The starting design was a 65-residue minibinder that laid two helices and an N-terminal loop across the helicase ATP-binding domain of DBP9, an ATP-dependent RNA helicase from Eremothecium gossypii. The structures described here were computed rather than measured, and every statement about binding is likewise a prediction drawn from a modelled interface.

Target sequence: PLALEQKRDIIAKASTGSGKTLAYLIPVVQTILEHKSTQGADRTTGTLGVVLVPTRELAQQVRVVLEKLVLYCSKDIRLLNISANVDDSVLGPLLAENPEIIISTPSQLVKILEGKHLQTISLRDLRFLVIDEVDLILTFGYQEDLLKISQYLPLKKNLQAFLMSATLNEEIQELKTKFCRSPAIL

Starting binder sequence: QFSLKDFLKNRSEESYMKYLRFARDFFYEFLSESGGLDEEEIEEELEEFMELLVAIAEVMFERNN

The binder's first helix set Tyr19, Phe22, Phe26, Phe27 and Phe30 against a largely nonpolar surface that included the target's Leu22, Ile26, Val65, Leu69 and Tyr72. Its second helix, from Phe49 to Met60, covered the target's Ala23 and Pro27 and reached the strand residues Ile10, Phe162 and Leu186. Salt bridges bordered this core, joining binder Arg11 to target Glu34, binder Glu33 to target Lys68, and binder Glu45 and Glu48 to target Lys20. Each trial mutated the baseline, meaning the best design up to that point.

Trial 1 introduced K5Q, and the binder was predicted to bind better. In the N-terminal loop, Lys5 had only grazed the target's Ser74. Gln5 hydrogen-bonded to that serine and rested against the target's Leu33 and Lys75. A neutral amide may settle more easily than a positive charge beside a leucine and another lysine. This design became the baseline.

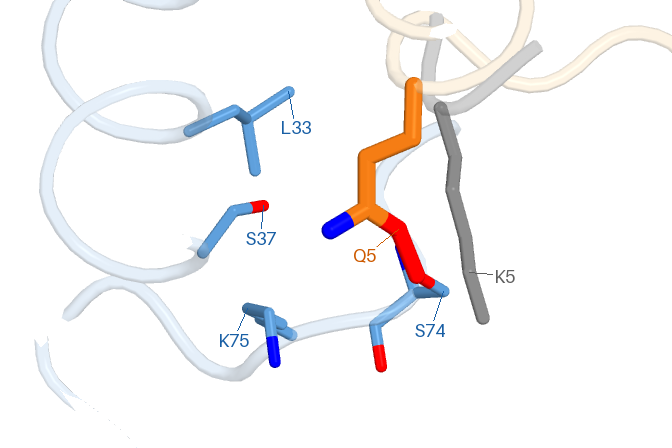
K5Q is shown with the old side chain in gray, the new one in orange and the target's Leu33, Ser37, Ser74 and Lys75 in blue. These views use one predicted model apiece and draw its polar contacts as dashes; the text follows the consensus of the predictions, so the two can differ.

Trial 2 combined Q1S, A55Y and M60V, and the modelled interaction got weaker. Met60, late in the second helix, had lain against the target's Pro27, whereas the shorter valine only brushed target Ile10 and Gln160. Tyr55 met the same target residue as alanine had, Leu186, and Ser1 gave up a faint contact with target Tyr72. Losing methionine's reach was a plausible cause, though it was not tested alone. None of the three was kept.

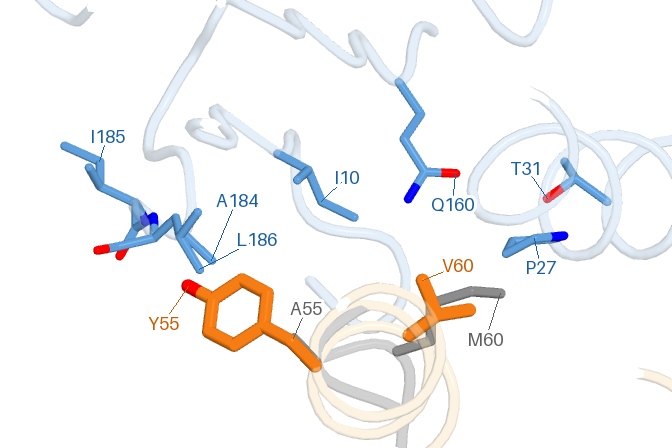
M60V and A55Y are shown with target residues including Ile10, Pro27, Gln160 and Leu186.

With D38S in trial 3, predicted binding was essentially unchanged. Position 38 lay in the loop between the binder's helices, where neither aspartate nor serine made a lasting contact with the target. The baseline stood.

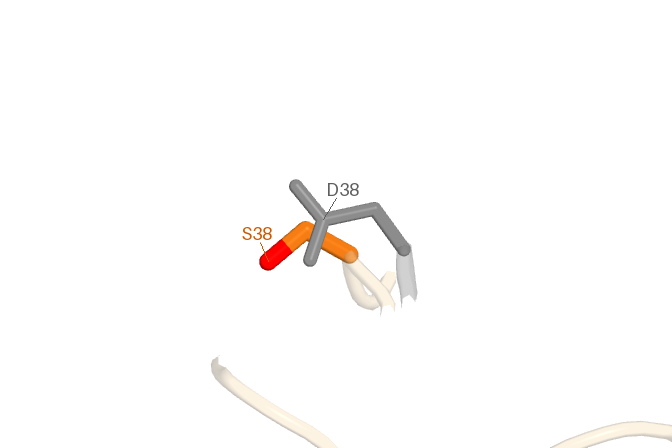
D38S is shown with no target residue near enough to be drawn.

Trial 4 paired R11Y with E33S, a combination expected to hurt. Tyr11 could not replace the loop arginine's salt bridge to target Glu34 and merely skimmed target Leu2. On the first helix, Ser33 lacked the charge and length that had let glutamate pair with target Lys68. The result suggested that at least one of these bridges mattered, and both were retained.

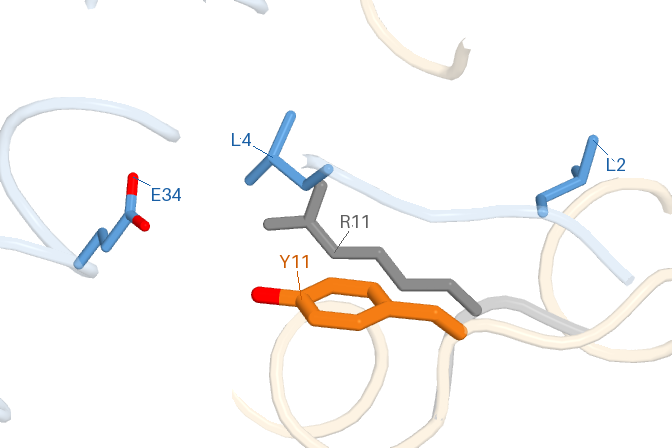
R11Y is shown beside the target's Leu2, Leu4 and Glu34.

Trial 5 brought F7N and F27L, and the binder was about as likely to bind as before, by the model. Asn7 lost the contact that Phe7 had made from the loop to target Gln30. On the first helix, Leu27 touched the target's Ser18, Gly19 and Leu22, where phenylalanine had touched only Gly19. Either the changes offset each other or neither ring was essential. The baseline was left as it was.

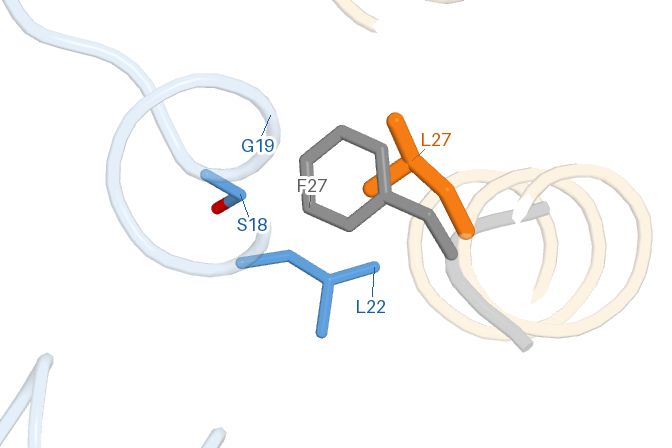
F27L is shown with the target's Ser18, Gly19 and Leu22.

In trial 6, A55I and V59A gave a design predicted to bind worse. Both sat where the second helix met the target's strands. Val59 had spanned target Arg8, Ile10 and Ala184, and alanine kept only Ile10. The bulkier Ile55 found no partner beyond target Leu186. Lost coverage at one site or crowding at the other could have been responsible, and the pair was dropped.

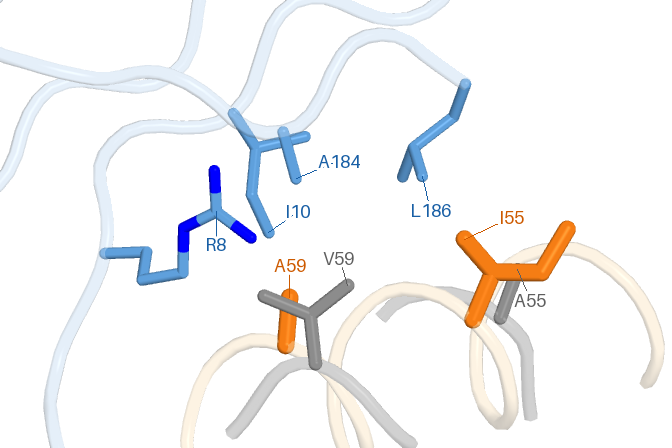
V59A and A55I are shown against the target's Arg8, Ile10, Ala184 and Leu186.

Trial 7 applied Q5K, E13Y and Y19F, which weakened the modelled interaction. The restored Lys5 formed a salt bridge with target Asp76 but surrendered glutamine's contacts with Leu33, Ser74 and Lys75. Phe19 added target Pro27 and Gln30 to the Ile26 contact that tyrosine had made, while position 13 stayed clear of the target. Since this trial reversed the first, lysine was the natural suspect, despite its new ion pair. The mutations were discarded.

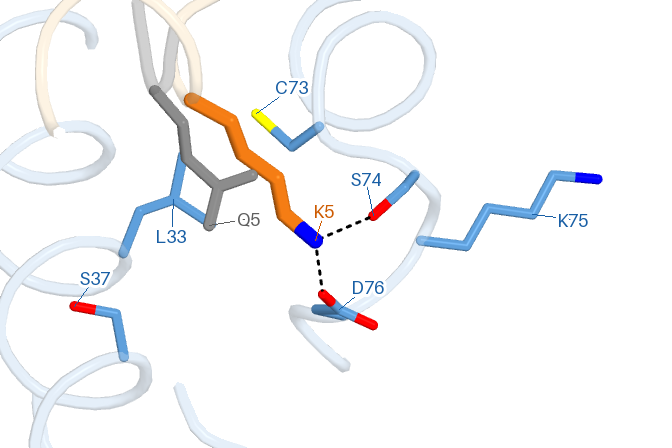
Q5K is shown among target residues including Leu33, Ser74, Lys75 and Asp76.

Trial 8 joined F7Y, F26N and F49Y, and the design was far less likely to bind, by the model. No reliable arrangement of the complex emerged, so the new contacts could not be read. In the baseline, Phe26 had lain among the target's Val65, Lys68, Leu69 and Tyr72, Phe49 against target Ala23 and Ile26, and Phe7 against target Gln30. A small polar asparagine and a tyrosine hydroxyl would both be awkward in a nonpolar core, but the blame could not be assigned to one mutation. All three phenylalanines stayed.

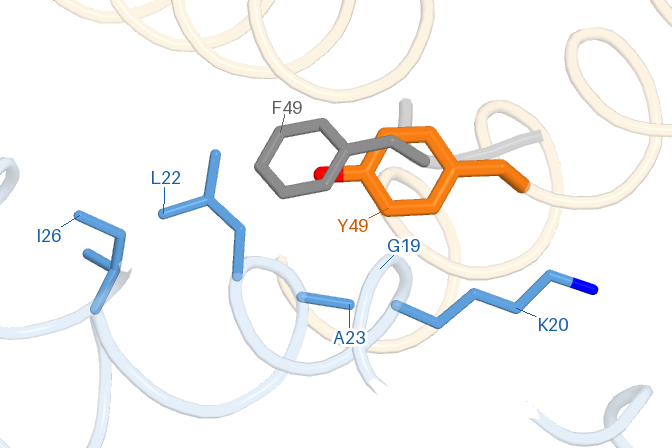
F49Y is shown with the target's Gly19, Lys20, Leu22, Ala23 and Ile26.

Q5L and V59A, in trial 9, left the modelled interaction much the same. Leu5 gave up the hydrogen bond to target Ser74 and lay against target Leu33 and Glu34, while Ala59 again kept only target Ile10. Leucine might have compensated for the smaller alanine. Alternatively, V59A was mild and A55I had been the costlier part of trial 6. Neither mutation was adopted here.

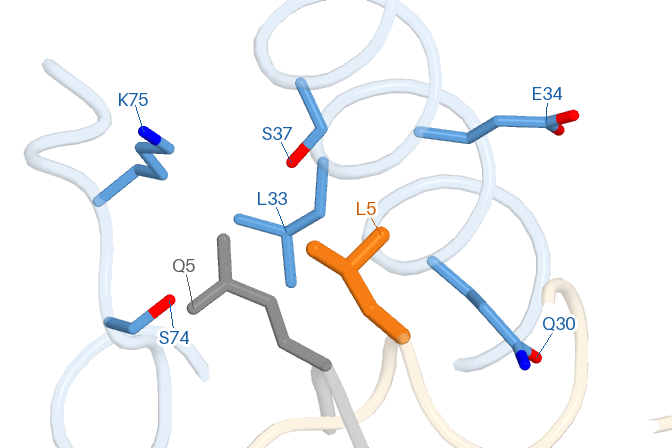
Q5L is shown near target residues including Leu33, Glu34, Ser37 and Ser74.

Trial 10 made Y19N and F30M in the first helix, with no clear effect on predicted binding. Asn19 no longer reached target Ile26, although binder Phe7 picked up that contact. Met30 held on to target Val65 but lost phenylalanine's contact with Lys68. Neither position seemed to demand a ring in this setting, and the baseline remained.

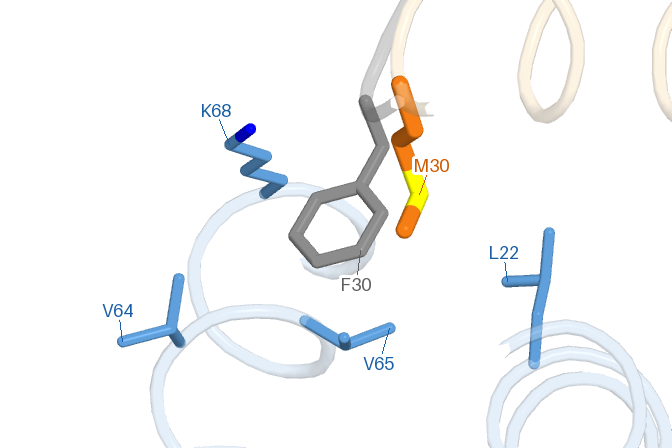
F30M is shown with the target's Leu22, Val64, Val65 and Lys68.

Trial 11 combined F7L, F27Y and A57I, and the binder was predicted to bind better. Tyr27 extended phenylalanine's contact with target Gly19 to Ser18 and Leu22, and hydrogen-bonded to the Gly19 backbone. Leucine had touched the same three residues in trial 5 without a net gain, which pointed to the hydroxyl as a possible contributor. Ile57 just reached target Pro27, which alanine had not, and Leu7 let go of target Gln30. The binder's loop also gained hydrogen bonds, from Ser3 to target Ser74 and from Gln5 to target Ser37, so the credit could not be apportioned. All three mutations entered the baseline.

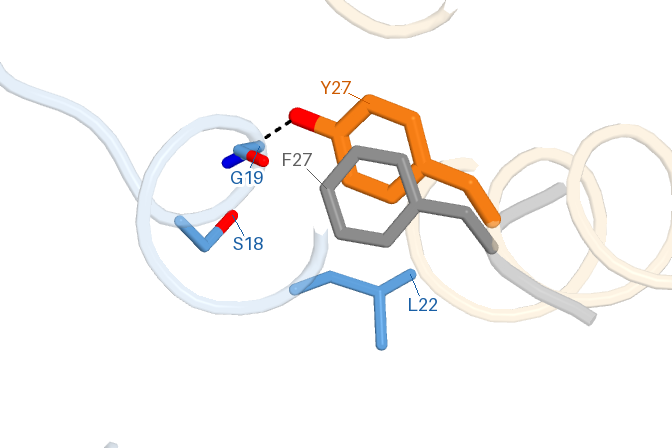
F27Y is shown beside the target's Ser18, Gly19 and Leu22.

Trial 12 tested E62G, which was expected neither to help nor to hurt. Just past the second helix, Glu62 had no stable partner in this baseline, and glycine came only faintly into contact with target Gln6. The distant bridge from binder Arg11 to target Glu34 disappeared, for no evident reason. Glutamate was kept.

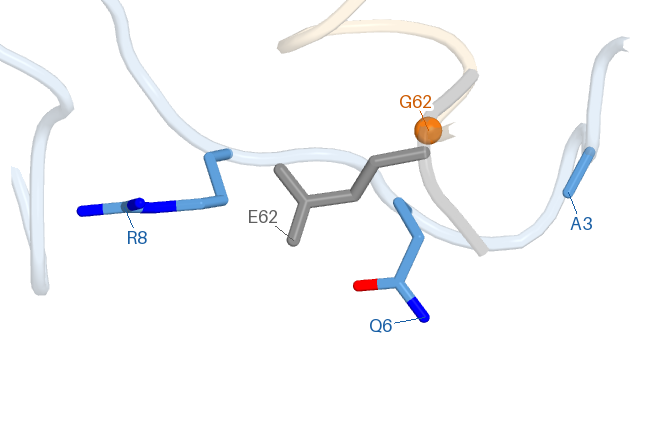
E62G is shown near the target's Ala3, Gln6 and Arg8.

With F30L and L53F in trial 13, the modelled interaction got stronger. Leu30 kept target Val65 and exchanged Ser18 for Lys68. In the second helix, Phe53 met the same target residues as leucine had, Ala23, Ile26 and Pro27, and binder Ile57 now sat firmly against that proline. The broader ring may have covered this nonpolar patch more fully, though the contacts alone did not explain the gain. Both mutations were carried forward.

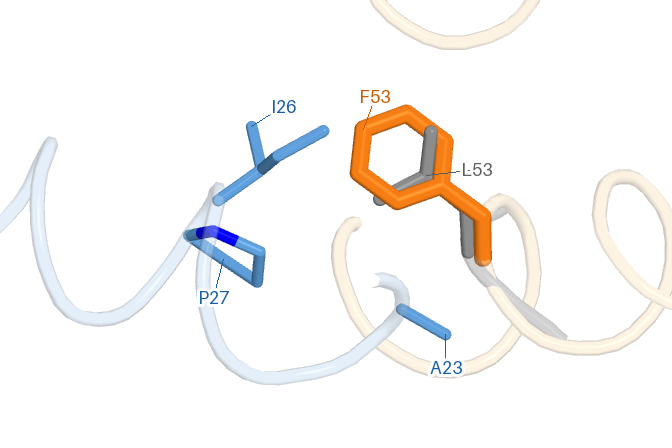
L53F is shown against the target's Ala23, Ile26 and Pro27.

Trial 14 introduced F53W and F61Y, making the design less likely to bind, by the model. Tryptophan gained no partners beyond the target's Ala23, Ile26 and Pro27, and neighboring binder Ile56 lost its contact with target Tyr24. Tyr61, beyond the helix, retained target Gln30 but traded Pro27 for Lys7. The indole may have been too large, or the more polar tyrosine may have drawn its ring off the proline. The baseline kept both phenylalanines.

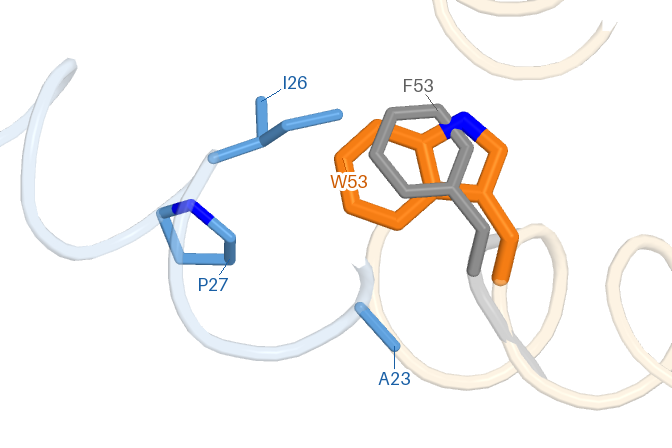
F53W is shown against the target's Ala23, Ile26 and Pro27.

Trial 15 brought together Q5L, N10D and I56V, which were expected to help. Leu5 replaced glutamine's hydrogen bonds to target Gln30 and Ser74 with close contact along Leu33, Glu34 and Ser37, and the backbone of binder Leu4 took up a hydrogen bond to Gln30. Val56 kept target Ile10 and Tyr24 but released Ala23, perhaps making room near Phe53. Position 10 of the binder touched the target neither before nor after. Because Q5L had brought no net gain in trial 9, the improvement may have depended on its companions or on the altered baseline. This design became the baseline.

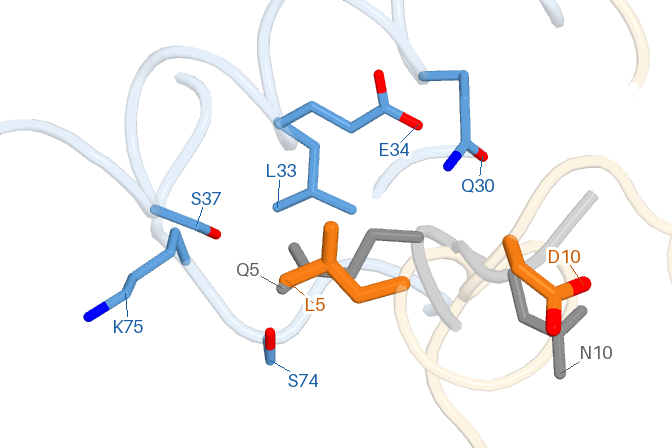
Q5L and N10D are shown with target residues including Gln30, Leu33, Glu34 and Ser37.

The design from trial 15 was the best overall. It carried K5L, F7L, N10D, F27Y, F30L, L53F, I56V and A57I, had a confidently modelled interface, and was predicted to bind far better than the starting design.

Final binder sequence: QFSLLDLLKDRSEESYMKYLRFARDFYYELLSESGGLDEEEIEEELEEFMELFVAVIEVMFERNN

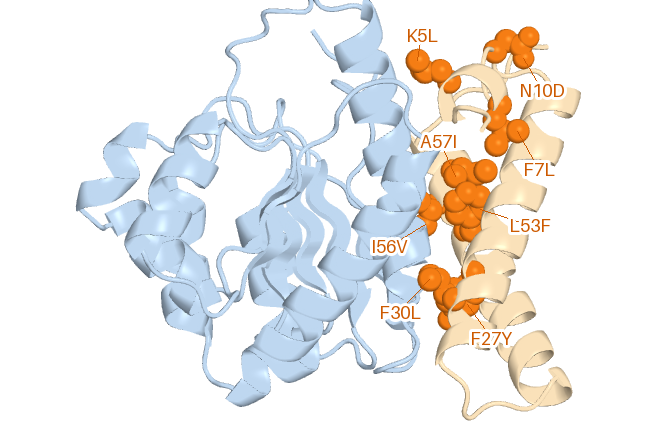
The whole final complex is shown with the target in pale blue, the binder in pale orange and the side chains that differ from the start as orange spheres.

For this target, the predictions favored a well-fitted nonpolar core. Binder Phe22 and Phe26 covered the target's Leu69 and Tyr72, with Leu30 beside them on Val65. Binder Phe49, Phe53, Ile57, Met60 and Phe61 covered the stretch from target Leu22 to Pro27, while the small Ala55, Val56 and Val59 faced the strands. At the rim, the favored designs had a tyrosine at 27 able to bond to the target's backbone near Ser18 and Gly19, an uncharged glutamine or leucine at 5 beside target Leu33, and charged partners for target Lys20, Glu34 and Lys68.

The changes to avoid, most of them seen only in combination, were added polarity at binder positions 26 and 49, greater bulk at 55, tryptophan at 53 with tyrosine at 61, a shortened side chain at 60, lysine at 5, and removal of the salt bridges at 11 and 33. Single substitutions at 38 and 62, away from the core, made little predicted difference.